Q: The target is an amphi-Trp domain-containing protein from Rhodobacterales.

Target sequence: MDHPDGKFLHESLQDRKSVKALLEALTKAIGKGELTLNDDDNALTLPLDKLLSLMIKADRTDGRCSVDIRLTWTEQASAAAKKTNPSVS

Starting nanobody: QVQLVESGGGLVQAGDSLRLSCAASGRTSSRNPMGWFRQALGKEREFVAVISGSEGSTYYTDSVKGRFTISRDNAKNTVYLQMNSLKPEDTAVYYCARQDIEISDDYYNEDLYRYWGQGTQVTVSS

Predicted complex (target, then binder):
């Protein structure tokens, strides 16, 4: 079943225990092959492909640290089944 | 920001029923998962039940399935736990809890619950 296009953004201040729990939930979703994200304002469902591009970038500059993790993929069912075939005159 | 207040606990006999209530106030919406955990004396706190966000799906730990029912009144920002056929092993402090963000269906991990009530005691005598 097709999922609508959309965006999801969440920003919050979390302690390490909460961040760990959120990443564990994300990890489980990746293993199941579907990620659903909901909060008070937003919802998004992302079916995962078997093959994912992973990028990890990290920086430490003047005591300021960051880690960026990006996963990208094209929906496998979308690649095989998502054909828009309306007759357009 | 979100405050959760439980009520409805008490002392009952085995086989009795109780209904717990959890009223949410502050910055809240009916779309985030809310549920119940319990902690018996000397044990770790454990998941009992949750009602999920947008679809209102319900999930229960195995030991309470068929006996406990969770429901939500969105107009009152209140979640209920109807506890039927109570057993002495249901004796515990029951805590209401709410997640800030729902990531798929991971409801068992208490570290995903940002807001907690003070707890209400349920005691079931044999």
């Amino acid at each position: 079943m097709d999922h609508p296009d959309g965006k999801f953004l969440h920003e919050s201040l979390q302690d390490r225990k909460s961040v760990k729990a959120l990443l564990e939930a994300l990890t489980k979703a990746i293993g199941k092959g579907e990620l659903t994200l909901n909060d008070d304002d937003n919802a998004l469902t992302l079916p995962l492909d078997k093959l994912l591009s992973l990028m990890i970038k990290a920086d430490r500059t003047d005591g300021r640290c960051s880690v960026d993790i990006r996963l990208t993929w094209t929906e496998q069912a979308s690649a095989a089944a998502k054909k828009t075939n309306p007759s357009v005159s | 920001q979100v405050q959760l207040v439980e009520s409805g606990g008490g002392l009952v006999q085995a086989g009795d029923s109780l209904r717990l209530s959890c009223a949410a106030s502050g910055r809240t919406s009916s779309r985030n998962p809310m549920g119940w955990f319990r902690q018996a004396l000397g044990k770790e706190r454990e998941f009992v039940a949750v009602i999920s966000g947008s679809e209102g799906s319900t999930y229960y730990t195995d030991s309470v399935k068929g006996r406990f029912t969770i429901s939500r009144d969105n107009a009152k920002n209140t979640v209920y736990l109807q506890m039927n056929s109570l057993k002495p092993e249901d004796t515990a402090v029951y805590y209401c809890a709410r997640q800030d963000i729902e990531i798929s269906d991971d409801y068992y991990n208490e570290d995903l619950y940002r807001y907690w009530g003070q707890g209400t005691q349920v005691t079931v005598s044999s």

A: All structures and binding outcomes here are predicted, and none are measured.

Q: Numbering each chain sequentially, are R to Y at position 98 and S to D at position 104, both in CDR3, expected to increase affinity?

A: No change is expected. R98 forms a salt bridge with target D40, and S104 hydrogen-bonds to the backbone of target T36. The variant has no reliable pose, so its contacts cannot explain the tie. The starting design remains the parent sequence.

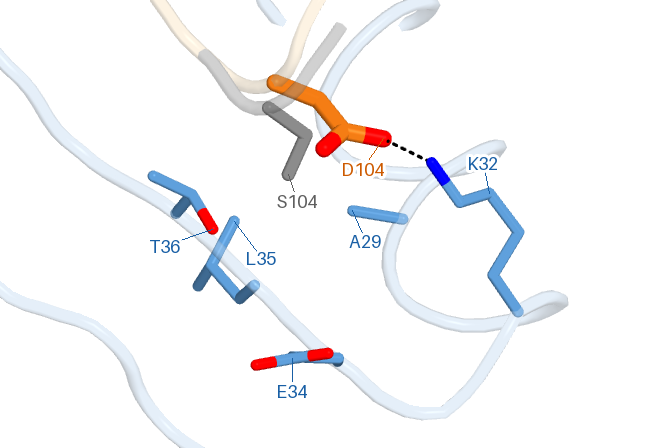
S to D at position 104 near target K32 and T36, with the old side chain gray, the new one orange and target residues blue. Only one of the repeated predictions is pictured each time, with dashes for its possible hydrogen bonds; the text goes by what most predictions agree on, which may be fewer bonds.

Q: With I to G at position 103 and D to H at position 111, is predicted binding more or less avid?

A: Less avid, so both are dropped. I103 rests against target L22, A25 and L37, while D111 pairs with target K17. Losing the hydrophobic side chain or the charge could be responsible, but the variant's placement is uncertain.

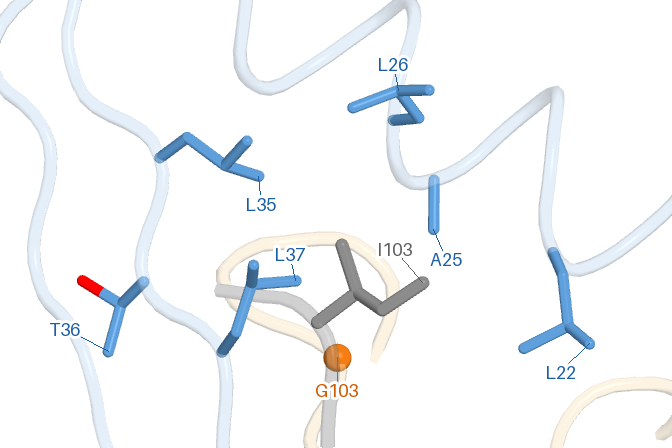
I to G at position 103, overlaid on the parent's pose, near target L22, A25 and L37.

Q: Would S to R at position 29, in CDR1, hurt the binder's grip?

A: No, predicted binding holds steady. Serine sits against target D40, whereas arginine only grazes it and forms no salt bridge despite the opposite charges. Serine stays.

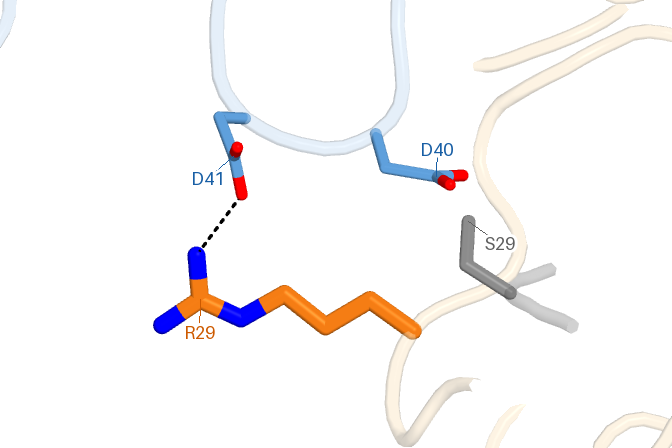
S to R at position 29, beside target D40 and D41.

Q: Is binding impaired by E to V at position 102?

A: Yes, it is predicted to be, so glutamate stays. E102 makes a backbone-to-backbone hydrogen bond with target N38. Valine could in principle keep that bond, but no dependable pose emerges and the cause is unclear.

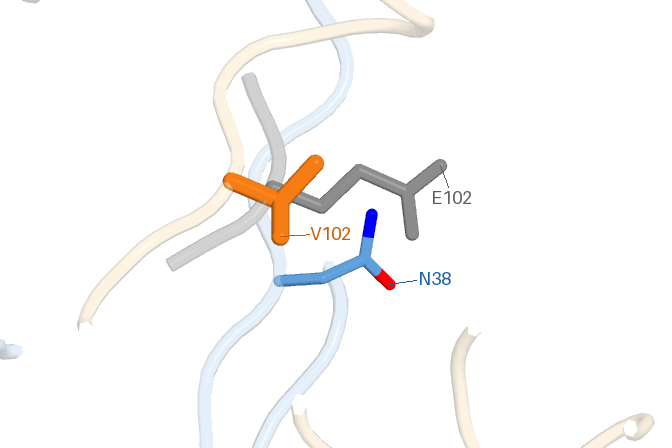
E to V at position 102, beside target N38.

Q: Are D to E at position 106 and L to P at position 112 expected to increase affinity?

A: No, a decrease is expected, and neither is kept. D106 forms a salt bridge with target K28, and L112 covers target A21, L22 and A25. Proline may distort the loop, but the pose is uncertain and the mutations are not separated.

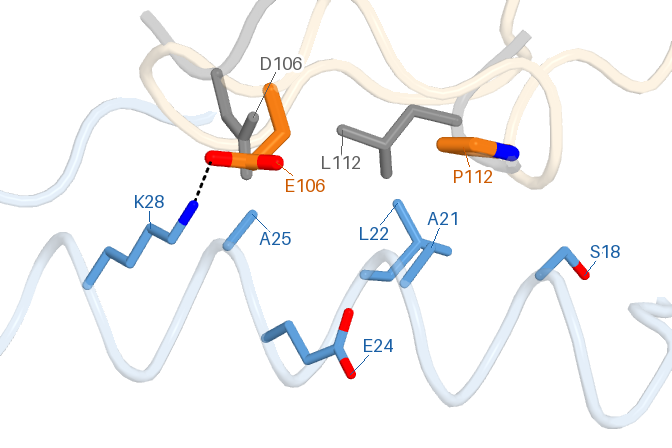
D to E at position 106 and L to P at position 112, near target A21, L22, A25 and K28.

Q: Does pairing I to L at position 101 with D to E at position 106 make binding more or less avid?

A: More avid, as predicted, giving a new parent sequence. L101 keeps isoleucine's contacts with target F8 and H10 and adds L22. The longer E106 bridges to both target K28 and K32, while binder D105 loses its bridge to K32. Either mutation could contribute, and proline now looks the likelier problem in the previous trial.

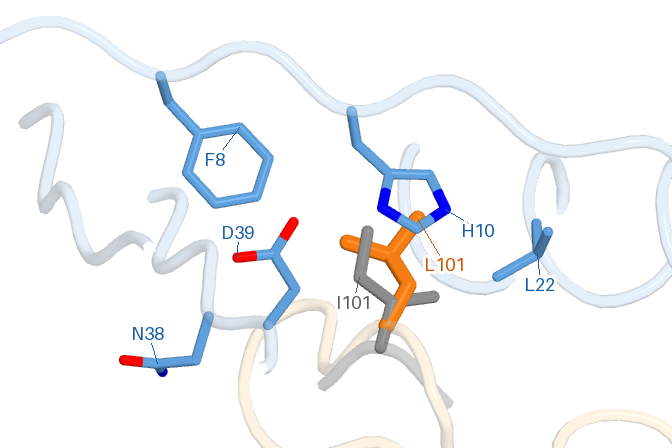
I to L at position 101, near target F8, H10 and L22.

Q: Would N to L at position 32, in CDR1, weaken the grip?

A: No, it is modelled to improve it, and it carries forward. Asparagine lies against target D39 and D40, hydrogen-bonding to D40. Leucine gives up that bond but also reaches target N38, suggesting that broader packing matters more here, even beside an acidic loop.

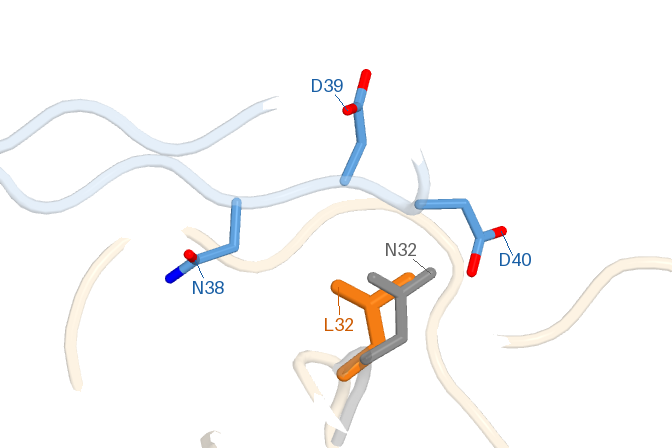
N to L at position 32, beside target N38, D39 and D40.

Q: Is binding impaired by L to F at position 101?

A: Yes, severely in the prediction, so leucine stays. Phenylalanine still meets target F8, H10 and L22, and adds D39. The contacts alone don't explain the drop, though the rigid ring may be too bulky for this space.

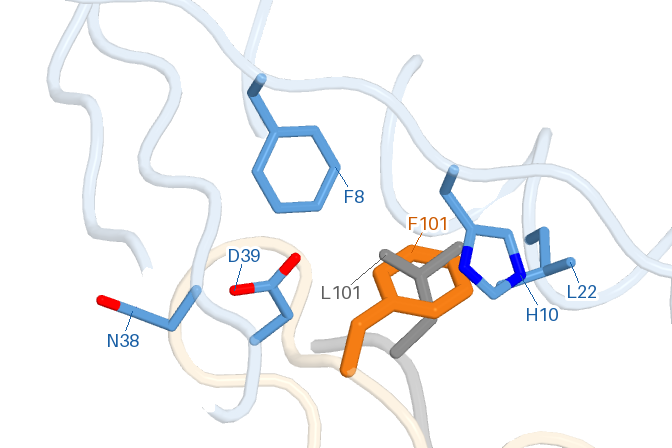
L to F at position 101, near target F8, H10, L22 and D39.

Q: Is reverting L to I at position 101 expected to increase affinity?

A: No change is expected, and the parent sequence stands. Isoleucine touches the same target F8, H10 and L22, and binder D105 regains its bridge to target K32. Either aliphatic shape seems to fit, hinting that E106 supplied the earlier joint gain.

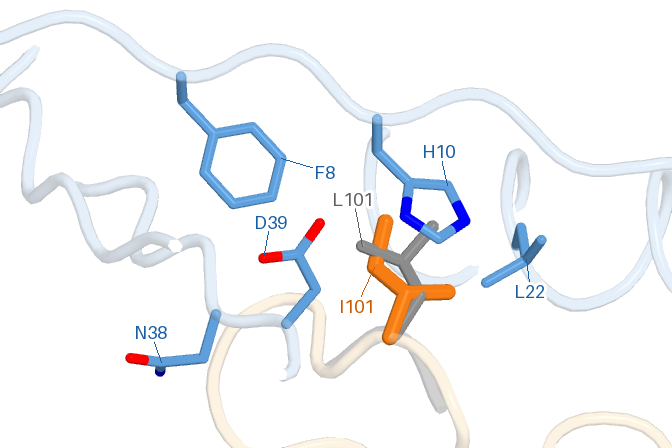
L to I at position 101, near target F8, H10 and L22.

Q: Does D to Y at position 111 give more or less avid binding?

A: More avid binding is predicted, and Y111 joins the parent sequence. Aspartate by now touches target K17 without a salt bridge. Tyrosine touches it too, perhaps offering the lysine's long chain a broader surface. Elsewhere, binder R31 gains packing and a backbone hydrogen bond at target N42, and D105 bridges to target K32, so the benefit may be partly indirect.

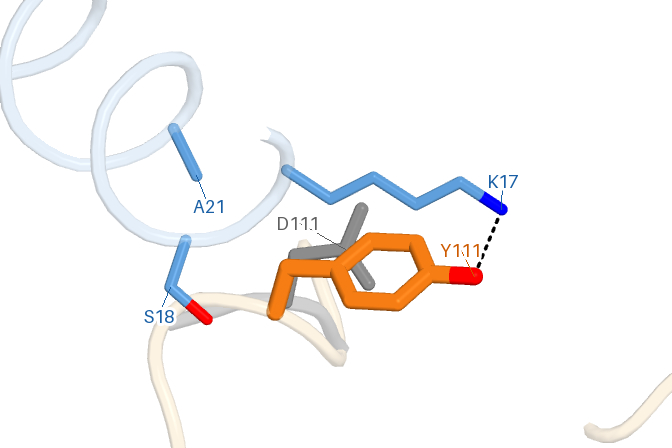
D to Y at position 111, near target K17, S18 and A21.

Q: Would L to N at position 32 with L to G at position 101 hurt the grip?

A: Yes, predicted binding weakens sharply, and both leucines stay. L32 covers target N38 to D40, and L101 covers target F8, H10 and L22. Removing both probably strips away too much packing, though no trustworthy pose confirms it.

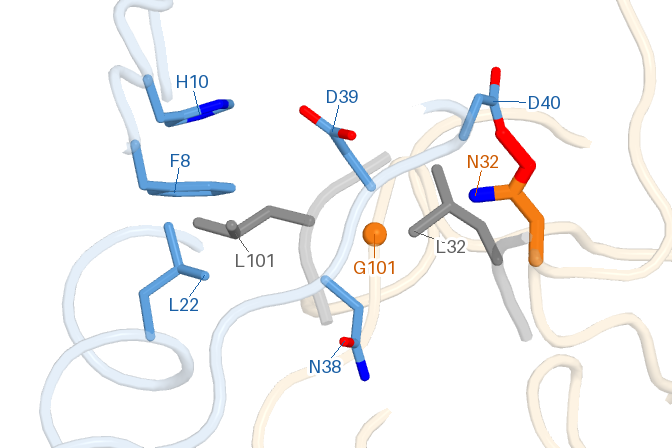
L to N at position 32 and L to G at position 101, near target F8, H10, L22 and N38 to D40.

Q: Is binding impaired by S to G at position 54, in CDR2?

A: No, it is predicted to be preserved. Neither residue makes lasting contact with the target, which fits the tie. Serine remains.

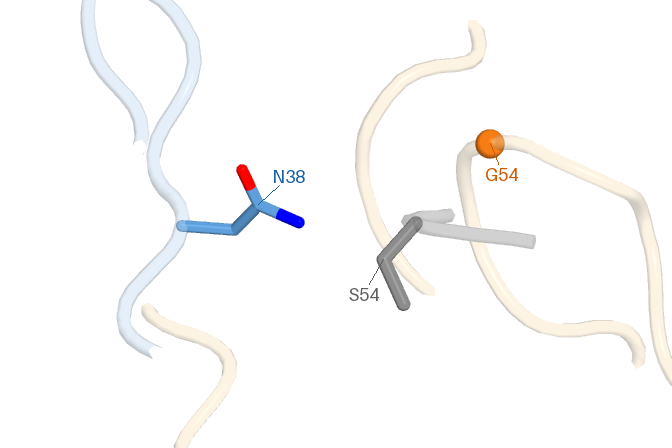
S to G at position 54, shown with target N38.

Q: Are E to Y at position 102 and E to D at position 106 expected to increase affinity?

A: No, a decrease is expected, so both are discarded. Y102 keeps the backbone bond to target N38 and packs against T36 and N38, but loses glutamate's additional hydrogen bond to N38. The shorter D106 still bridges to target K28 but no longer packs against it. Either loss could matter.

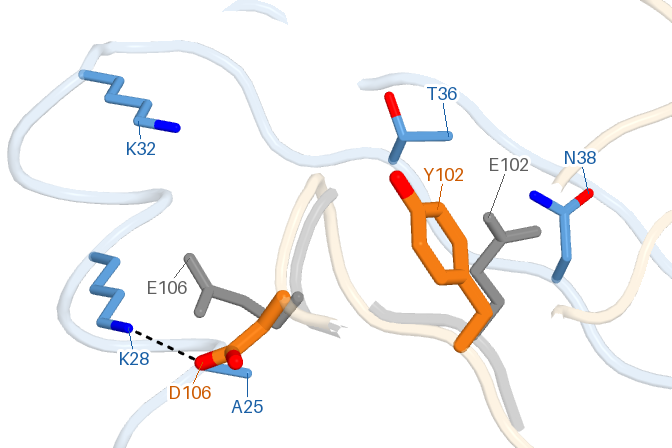
E to Y at position 102 and E to D at position 106, near target K28, T36 and N38.

Q: With Y to L at position 111, is binding more or less avid?

A: Less avid, by prediction, so tyrosine stays. Leucine keeps the contact with target K17 and adds A21, so lost contacts are not the explanation. Tyrosine's flat ring or hydroxyl may suit this spot better.

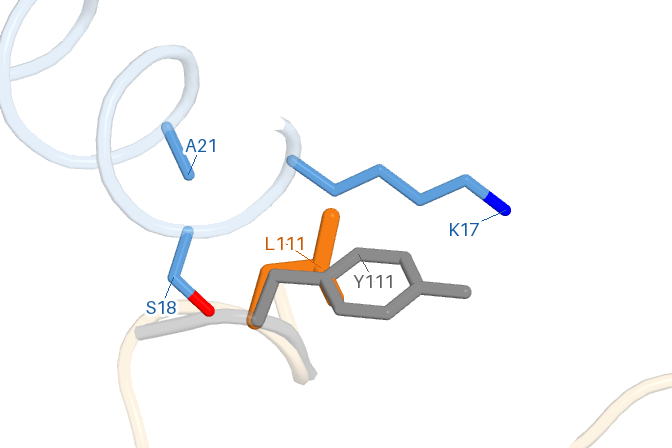
Y to L at position 111, near target K17 and A21.

Q: Would D to I at position 100 with E to A at position 102 hurt the grip?

A: No, the pair is predicted to improve it and enters the parent sequence. D100 brushes target H10, N38 and D39, while I100 also brushes S12, Q14 and D40. A102 retains only the backbone bond to target N38. Binder I103 gains target L26 and binder R114 bonds to target L13's backbone, though the D105 bridge is lost. Removing two negative charges near the acidic loop may help, but neither mutation can be credited alone.

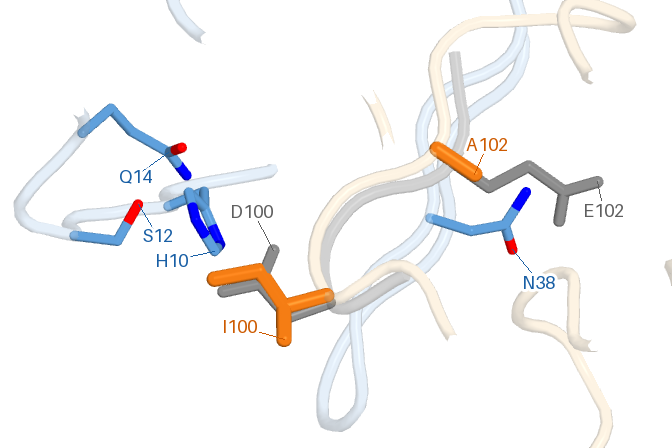
D to I at position 100 and E to A at position 102, near target H10, S12, Q14 and N38.

Q: Is binding impaired by R to H at position 27, in CDR1, with I to L at position 103?

A: Yes, the predicted loss is large, and both are dropped. H27 replaces a salt bridge to target D41 with a hydrogen bond. L103 keeps target L22 and L26 but loses A25 and L37, and binder S104 trades its bonds with target T36 for one with A25. The loop may be slipping off the target's strand, though either mutation could account for the loss.

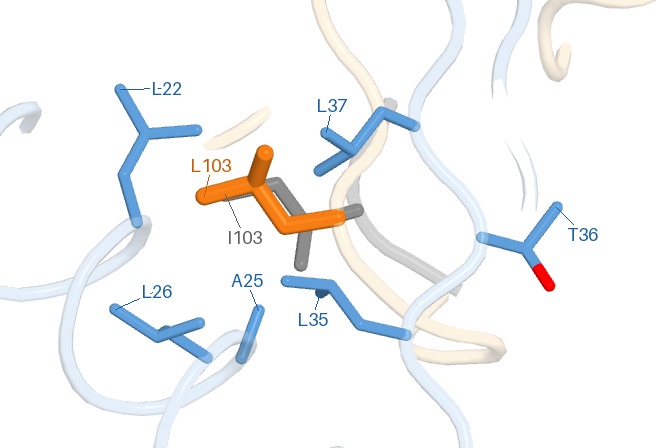
I to L at position 103, near target L22, A25, L26, T36 and L37.

Q: Which design is best overall?

A: The one carrying L32, I100, L101, A102, E106 and Y111, which is predicted to bind far better than the start, with a confidently modelled interface.

Final sequence: QVQLVESGGGLVQAGDSLRLSCAASGRTSSRLPMGWFRQALGKEREFVAVISGSEGSTYYTDSVKGRFTISRDNAKNTVYLQMNSLKPEDTAVYYCARQILAISDEYYNEYLYRYWGQGTQVTVSS

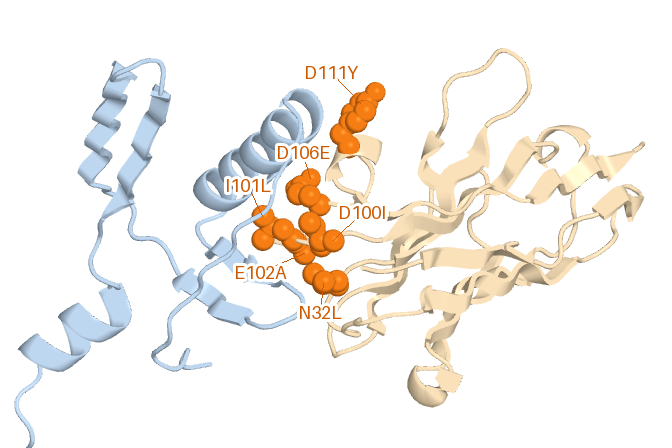
The final complex, with the target pale blue, the binder pale orange and side chains that differ from the start as orange spheres.

Q: What does this target want from a binder?

A: The predictions favor a CDR3 that pairs its backbone at positions 102 and 104 with target N38 and T36, while aliphatic side chains cover the hydrophobic surface around target L22. That means leucine or isoleucine at 101, isoleucine at 103 and leucine at 112. Glutamate at 106 suits target K28, and tyrosine at 111 suits target K17. The target's acidic loop, D39 to D41, is met by leucine at 32 and arginines at 27, 31 and 98.

The predictions disfavor phenylalanine at 101, valine at 102 and leucine at 111. Glycine at 101 or 103, leucine at 103, tyrosine at 102, proline at 112 and histidine at 27 or 111 are also suspect, though each appears only alongside another mutation.